# Engineering an antibody Fv against the cation-independent mannose-6-phosphate receptor

The target is a segment of the bovine cation-independent mannose-6-phosphate receptor (UniProt P08169).

Target sequence: LLCGVSDGKQRFDLSALARHSELEQNWEAVDGSQREAEKKHFFINICHRVLQTGQARGCPEDAAVCAVDKNGSKNLGRFISSPTREKGNIQLSYSDGDECGGGQKIITNITLMCKPGDLESAPVLTTSRADGCFYEFEWRTAAACVL

Starting Fv: VH: QVQLVQSGAEVKKPGASVKVSCKAFGYTFTDYYLHWVRQAPGQGLEWVGWINPNSGGTNYAQKFKGRVTMTRDTSISTAYMELSRLRSDDTAVYYCARDEGWSYGYFDYWGQGTMVTVSS VL: DIQMTQSPSSVSASVGDRVTIACRASQSISSYLNWYQQRPGKAPQLLIYAASSLQSGVPSRFSGSGSGTDFTLTINSLQPEDFATYYCQQSYRIPYTFGGGTKLEIK

Predicted starting complex, target first:
Amino acid sequence: LLCGVSDGKQRFDLSALARHSELEQNWEAVDGSQREAEKKHFFINICHRVLQTGQARGCPEDAAVCAVDKNGSKNLGRFISSPTREKGNIQLSYSDGDECGGGQKIITNITLMCKPGDLESAPVLTTSRADGCFYEFEWRTAAACVL
Amino acid sequence: QVQLVQSGAEVKKPGASVKVSCKAFGYTFTDYYLHWVRQAPGQGLEWVGWINPNSGGTNYAQKFKGRVTMTRDTSISTAYMELSRLRSDDTAVYYCARDEGWSYGYFDYWGQGTMVTVSS
Amino acid sequence: DIQMTQSPSSVSASVGDRVTIACRASQSISSYLNWYQQRPGKAPQLLIYAASSLQSGVPSRFSGSGSGTDFTLTINSLQPEDFATYYCQQSYRIPYTFGGGTKLEIK
Repeated sequence: LLCGVSDGKQRFDLSALARHSELEQNWEAVDGSQREAEKKHFFINICHRVLQTGQARGCPEDAAVCAVDKNGSKNLGRFISSPTREKGNIQLSYSDGDECGGGQKIITNITLMCKPGDLESAPVLTTSRADGCFYEFEWRTAAACVL
Repeated sequence: QVQLVQSGAEVKKPGASVKVSCKAFGYTFTDYYLHWVRQAPGQGLEWVGWINPNSGGTNYAQKFKGRVTMTRDTSISTAYMELSRLRSDDTAVYYCARDEGWSYGYFDYWGQGTMVTVSS
Repeated sequence: DIQMTQSPSSVSASVGDRVTIACRASQSISSYLNWYQQRPGKAPQLLIYAASSLQSGVPSRFSGSGSGTDFTLTINSLQPEDFATYYCQQSYRIPYTFGGGTKLEIK
């Protein structure tokens, strides 16, 4: 598995976003459309499983994205595919998450877009499909810029 | 007032199973995780696992996986812990305890405890 | 698993004394450390959560401090009802683990 992508002319490396140590913190997003007690928190890592620390301590061991709420934690996808180039952006697709009905397993896509000079950004939830089987995040970051 | 009331003491032989109940009062049962913690005589506290009463989802400490089952009946606000293939070192007081949700994992209310004695 | 080490295992003290109990984690747990009091024959009761936050209804003579690996429970001006066993517990990652306990006895 690679933490980057090349299309023959341009090279991209997302490894600066990866979190490996318990002294670091997962990336986070919140579904702010819910009341505080019903909010869903997302813990996200790049090219690596979520660190099982703090509020992510109950996350499944192999999740690369984990959703946590008062009801528990769910695996929203594993890092089992390398990033790809998609319409000028970088896509990281985490698959084989928890079961979500009809024999399906949860998939999470992260679209990373180059934003020069911005290393303080965070992923933003843009899609949460009603059947609970698909999640999409967008992330504008300098780490997604060409090398 | 928040209260957790557990079933009475049990005496079992090695190889048997035990099922302990924990009935919740004074709060919305499905809003808080319940944990099970045990204490062998003269020993410290040991976490067994938790149940989410809303979904029925569970998580068990590795040493109990395969022998413990946690369930609940939301219609009577009651959680259960069943431990099978009992051994003498399972002799302990078993507590249920309420977690204040998913924030810091601290146990704000405890049941009175259920003594389980395993002897031949 | 994260091991929690308490010291001392027991202490004898008099009413009015100050007592300090230590708890050390085998790795950093940030501030995810809780303290419980257990009177003989009773269930534990929460005293302090998040290392230093006092649970509602707990007397102000109890205080907690620390972060990372080293934590302290302090009881100022001991009262007769404070003679009990005290446990620390980490809530940083499962399985949650407890210290071995500190028994506080009347001298």

Every structure here is a computed model of the binder with its target, and every outcome is a prediction drawn from those models rather than a measurement.

## CDR-H3 and the surrounding loops

Candidate 1 combines H:W102Y, H:Y106F and L:I94W, and is predicted to be neutral relative to the reference, the best design so far. (H: and L: mark the heavy and light chains, target residues have no prefix, and each chain is numbered sequentially.) Two CDR-H3 aromatics shrink while a CDR-L3 side chain grows, but neither this candidate nor the starting Fv docks convincingly.

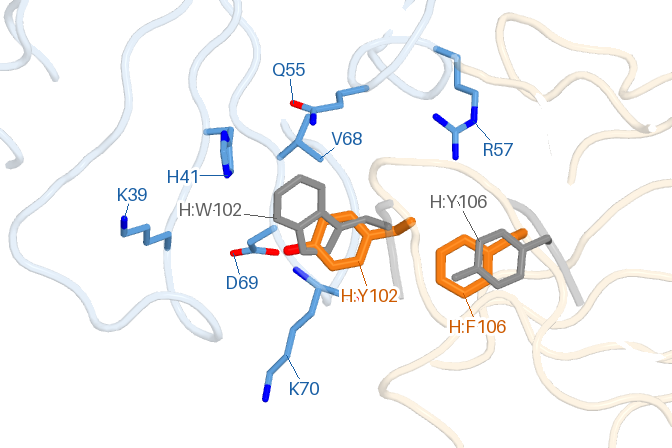
H:W102Y and H:Y106F are shown with target H41, Q55, R57 and K70, with old side chains gray, new ones orange and target residues blue. These views use one predicted model apiece and draw its polar contacts as dashes; the text follows the consensus of the predictions, so the two can differ.

Candidate 2 joins H:G57R to H:W102Y and H:Y106F, and the prediction is again neutral. An added positive charge in CDR-H2 leaves the binding mode undefined.

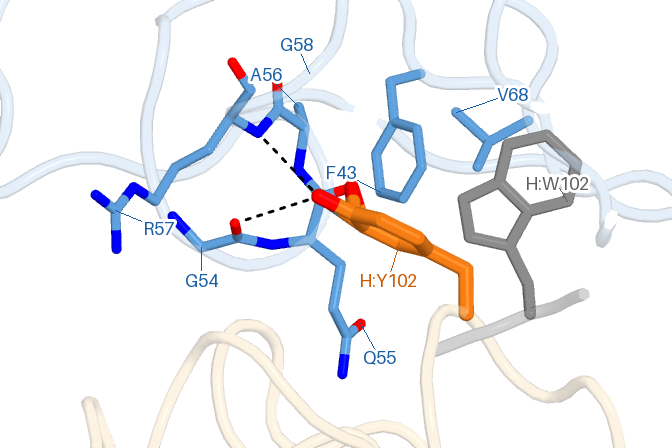
H:W102Y is shown with target F43, Q55, R57 and V68, with the old binder superposed on the new pose.

Candidate 3 carries only H:W102Y and H:Y106F, which are predicted to make no difference. Reducing one ring system and removing a hydroxyl from another does not settle the Fv on a site.

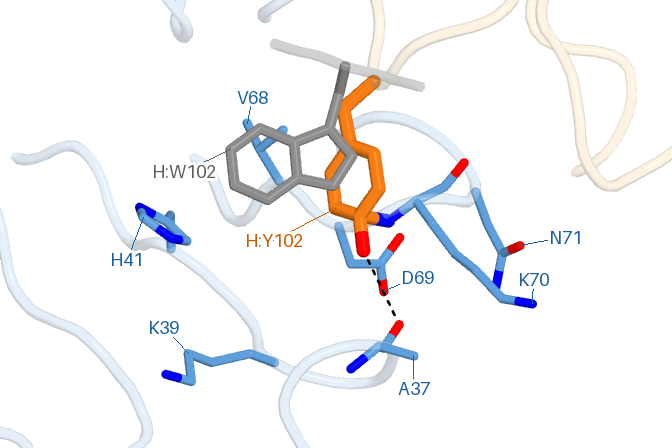
H:W102Y is shown with target K39, H41 and V68 to N71.

Candidate 4, with L:Y32W alongside H:W102Y and H:Y106F, is also predicted to be neutral. The larger CDR-L1 ring yields no reliable contacts, and the starting Fv remains the reference.

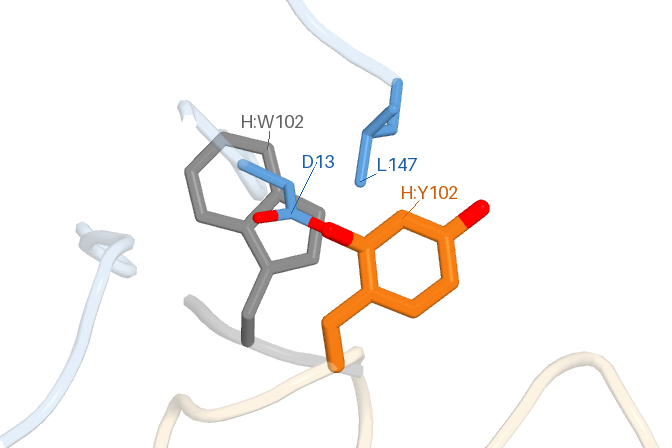
H:W102Y is shown with target D13 and L147, with the old binder superposed on the new pose.

Candidate 5 combines H:G101P, H:W102Y and H:Y106F, and is predicted to be strongly advantageous. A well-defined complex appears, in which H:P101 rests against K70 and G72, H:Y102 lies along V68, D69 and K70, and H:F106 has no lasting contact with the target.

Only the proline separates this design from candidate 3, so it earns the credit in this background. It plausibly helps by supplying a nonpolar surface that glycine lacks and by limiting the loop's flexibility. All three mutations enter the reference.

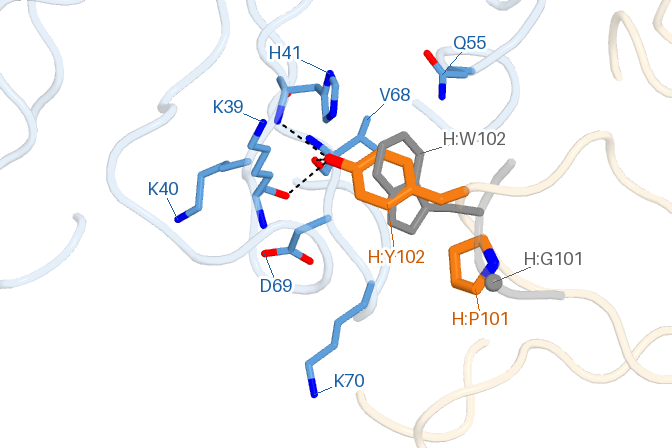
H:G101P and H:W102Y are shown with target H41, Q55, V68, D69 and K70.

In candidate 6, H:G57Y, H:P101G and L:S91D are predicted to be severely damaging. The defined complex disappears, along with the proline's packing and a hydrogen bond from the L:S91 backbone to R57. H:G57 has no persistent contact to lose. The return to glycine at H:101 is a likely cause, although the other mutations may contribute.

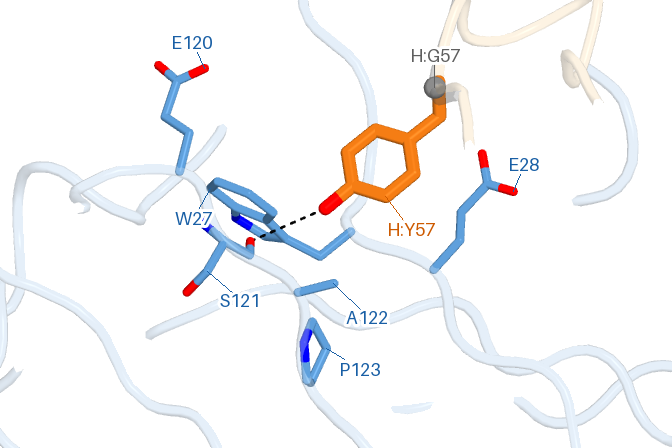
H:G57Y is shown with target W27, E28 and E120 to P123, with the old binder superposed on the new pose.

Candidate 7 introduces H:P101G, L:S30K and L:S31N, a set predicted to be probably damaging. Neither serine steadily engages the target in the reference, yet the docking again becomes uncertain. Suspicion falls on the mutation shared with candidate 6, which removes the ring lying against K70 and G72. Candidate 5 remains the reference.

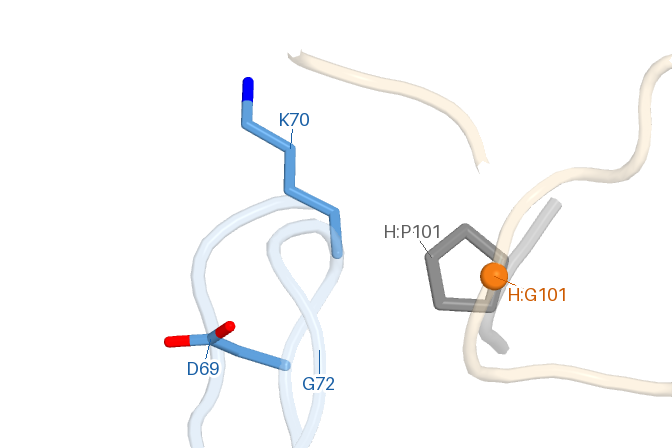
H:P101G is shown with target D69, K70 and G72.

## CDR-H2 and the light-chain loops

Candidate 8 brings together H:S55K, H:N59R and L:R93K, and is predicted to be advantageous. Whereas H:N59 makes no stable contact, the longer H:R59 hydrogen-bonds to the backbone of G58 and C59, a natural role for a guanidinium group. L:K93 preserves the arginine's salt bridge and packing with E22 but gives up T53. Neither serine nor lysine at H:55 holds a contact here.

The new hydrogen bonds offer the simplest explanation, though H:N59R is not tested alone. All three mutations are carried forward.

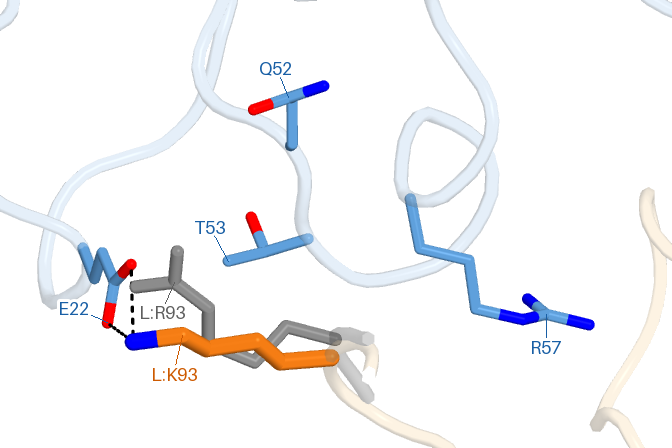
L:R93K is shown with target E22, Q52, T53 and R57.

Candidate 9 makes the single mutation L:Y32W, which is predicted to be severely damaging. The tyrosine sits against G54, whereas with tryptophan the Fv has no dependable placement. Packing against glycine means approaching the main chain closely, so there may be too little room for an indole. The tyrosine stays.

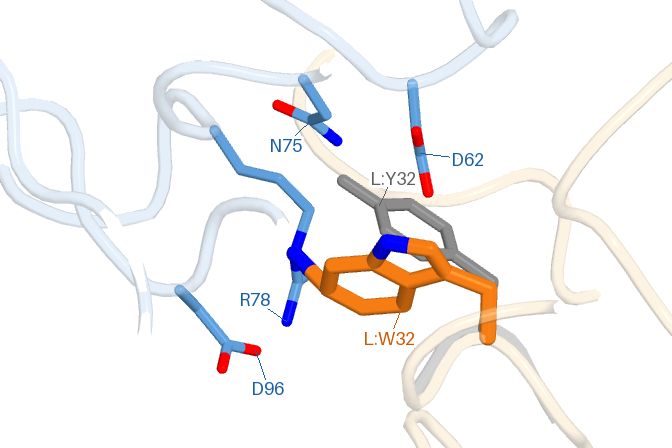
L:Y32W is shown with target D62, N75, R78 and D96, with the old binder superposed on the new pose.

For candidate 10, H:K65Q, H:P101W and L:S30R are predicted to be damaging, though with some doubt. In the current reference, the H:P101 backbone hydrogen-bonds to R57; tryptophan instead covers V68, D69 and K70. L:R30 gains a contact with Q25, while framework position H:65 has no steady contact before or after. These contacts do not explain the decline, and the reference is unchanged.

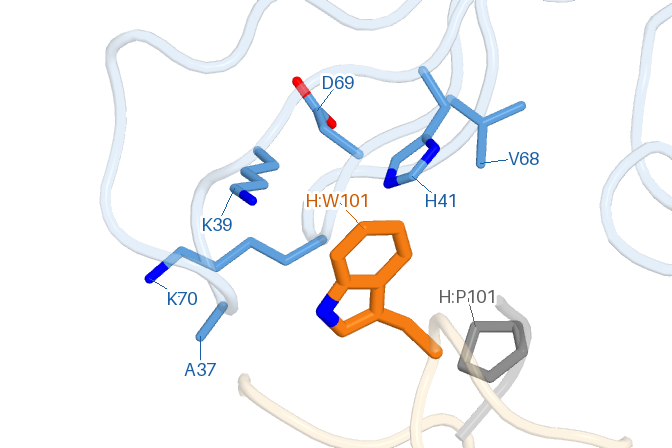
H:P101W is shown with target H41, V68, D69 and K70, with the old binder superposed on the new pose.

Candidate 11, L:Y92W alone, is predicted to be advantageous. Both aromatics lie against T53 and G54 and form a main-chain hydrogen bond with G54, but tryptophan gives up the tyrosine's bond to the E22 backbone. Its broader ring may cover this patch well enough to compensate.

CDR-H3 also adjusts. H:P101 gains contact with G72, and H:Y102 packs against F43 and Q55 while losing its K70 contact and its backbone bond to Q55. The benefit may therefore be partly indirect. L:W92 joins the reference.

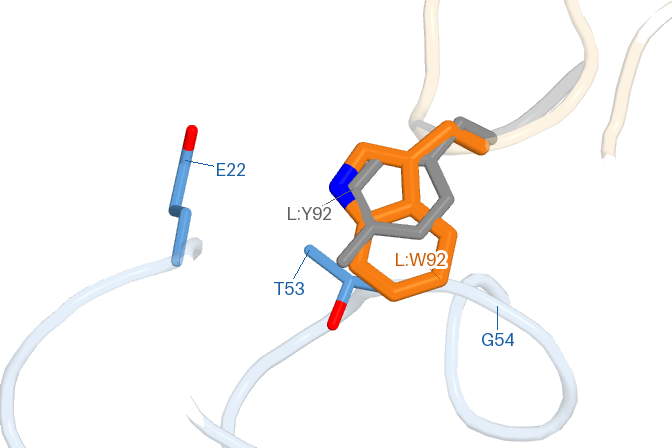
L:Y92W is shown with target E22, T53 and G54.

Candidate 12 combines L:Y32Q, L:S91D and L:K93Y, with a predicted effect that is severely damaging. In the reference, L:Y32 packs against G54 and Q55 and hydrogen-bonds to Q55, L:S91 grazes R57, and L:K93 pairs with E22. The candidate has no credible docked arrangement and is set aside. Losing both an aromatic face and a salt bridge could account for this, as could the cost of burying an aspartate.

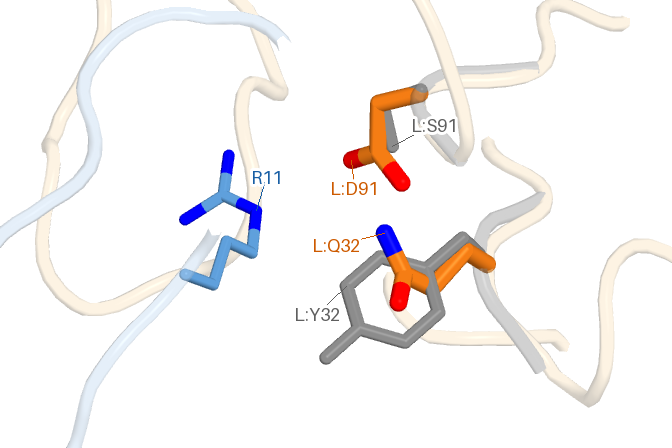
L:Y32Q and L:S91D are shown with target R11, with the old binder superposed on the new pose.

## The heavy chain along V68 to G72

Candidate 13 tests H:P101W by itself, and it is predicted to be advantageous. Proline touches K70 and G72, whereas the indole spans H41, V68, D69 and K70. Nearby, H:N52 and H:N54 gain hydrogen bonds to the K70 backbone, and H:N52 packs against N71 instead of bonding to its backbone. The contacts of H:Y33 with G72 and H:Y102 with F43 are lost.

Proline's special rigidity thus seems dispensable, and side-chain packing better explains the order of glycine, proline and tryptophan. The probable decline of candidate 10 may reflect its companion mutations or its lack of L:W92. Candidate 13 becomes the reference.

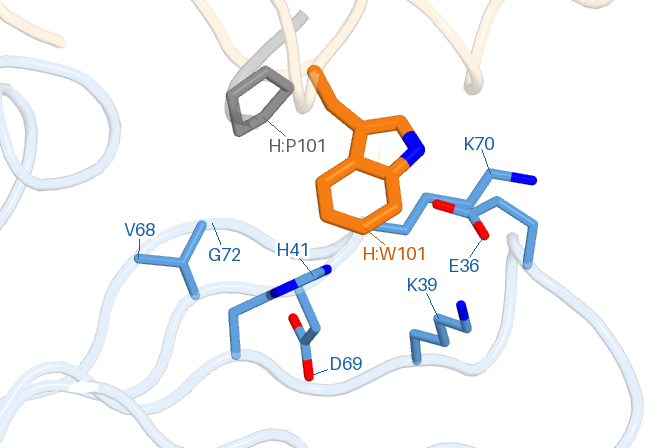
H:P101W is shown with target H41, V68, D69, K70 and G72.

Candidate 14 makes two reversions, H:K55S and L:W92Y, which are predicted to be damaging. H:K55 now rests against N71, a contact that serine loses. L:Y92 recovers its bond to the E22 backbone while retaining T53 and G54.

Elsewhere, H:N52 and H:N54 release the K70 backbone, H:N52 returns to bonding with the N71 backbone, and H:W101 gains contacts with R57 and G72. The result agrees with the preference for L:W92 in candidate 11, and neither reversion is kept.

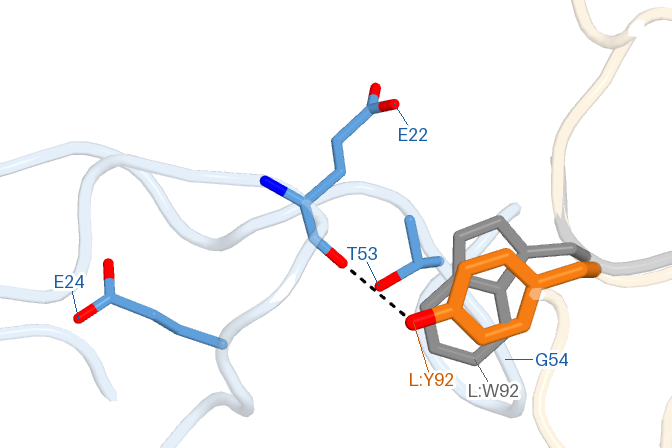
L:W92Y is shown with target E22, E24, T53 and G54.

Candidate 15 pairs H:K55S with H:D99E and is predicted to be tolerated, with essentially no net change. Serine replaces the lysine's packing against N71 with a hydrogen bond to that residue's backbone. Glutamate, one methylene longer than aspartate, turns a marginal contact with R57 into a salt bridge.

The cost of desolvating the charges may offset their attraction, or the two mutations may cancel. The result also suggests, without proving it, that L:W92Y is the main liability in candidate 14. The reference stands.

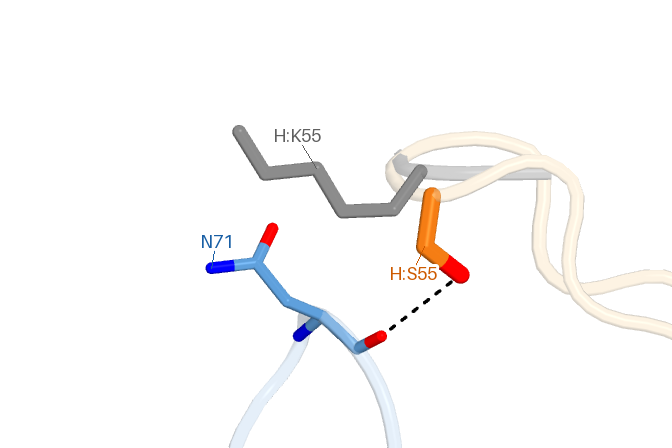
H:K55S is shown with target N71.

## The interface as a whole

Candidate 13 is the best design overall, with a confidently modelled interface and a large predicted advantage over the start. It carries H:S55K, H:N59R, H:G101W, H:W102Y, H:Y106F, L:Y92W and L:R93K.

Final Fv: VH: QVQLVQSGAEVKKPGASVKVSCKAFGYTFTDYYLHWVRQAPGQGLEWVGWINPNKGGTRYAQKFKGRVTMTRDTSISTAYMELSRLRSDDTAVYYCARDEWYSYGFFDYWGQGTMVTVSS VL: DIQMTQSPSSVSASVGDRVTIACRASQSISSYLNWYQQRPGKAPQLLIYAASSLQSGVPSRFSGSGSGTDFTLTINSLQPEDFATYYCQQSWKIPYTFGGGTKLEIK

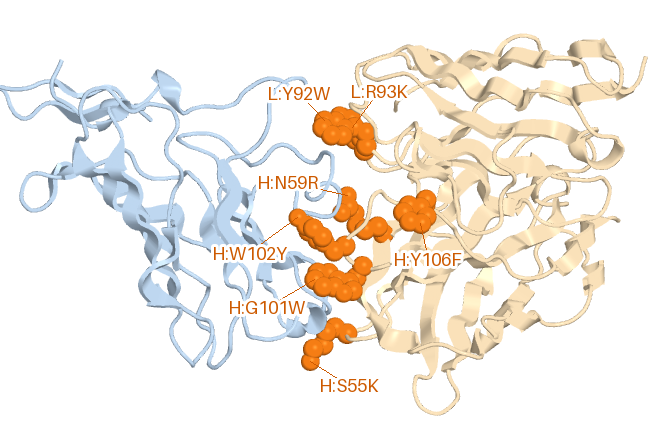
The final complex is shown with the target pale blue, the binder pale orange and side chains that differ from the start as orange spheres.

The predictions favor broad aromatic side chains at two positions, each supported by a single mutation: tryptophan at H:101, against H41 and V68 to K70, and tryptophan at L:92, against T53 and G54. At L:32 they favor the smaller tyrosine, which fits against G54 and hydrogen-bonds to Q55.

The other preferences rest on modelled contacts and grouped mutations. A positive residue at L:93 pairs with E22, which also hydrogen-bonds to L:Q27. Donors at H:N52, H:N54 and H:R59 meet the target backbone at K70 and G58, with H:W50 packing against the latter. H:Y102 offers H41 both a ring and a hydrogen bond, while R57 is held by L:I94, L:Y96 and the backbones of H:S103 and L:S91.

The predictions argue against glycine at H:101, tryptophan at L:32, and removing the L:32 ring together with the L:93 charge. Aspartate at L:91 also warrants caution, since both candidates that contain it fare badly, although neither isolates its effect.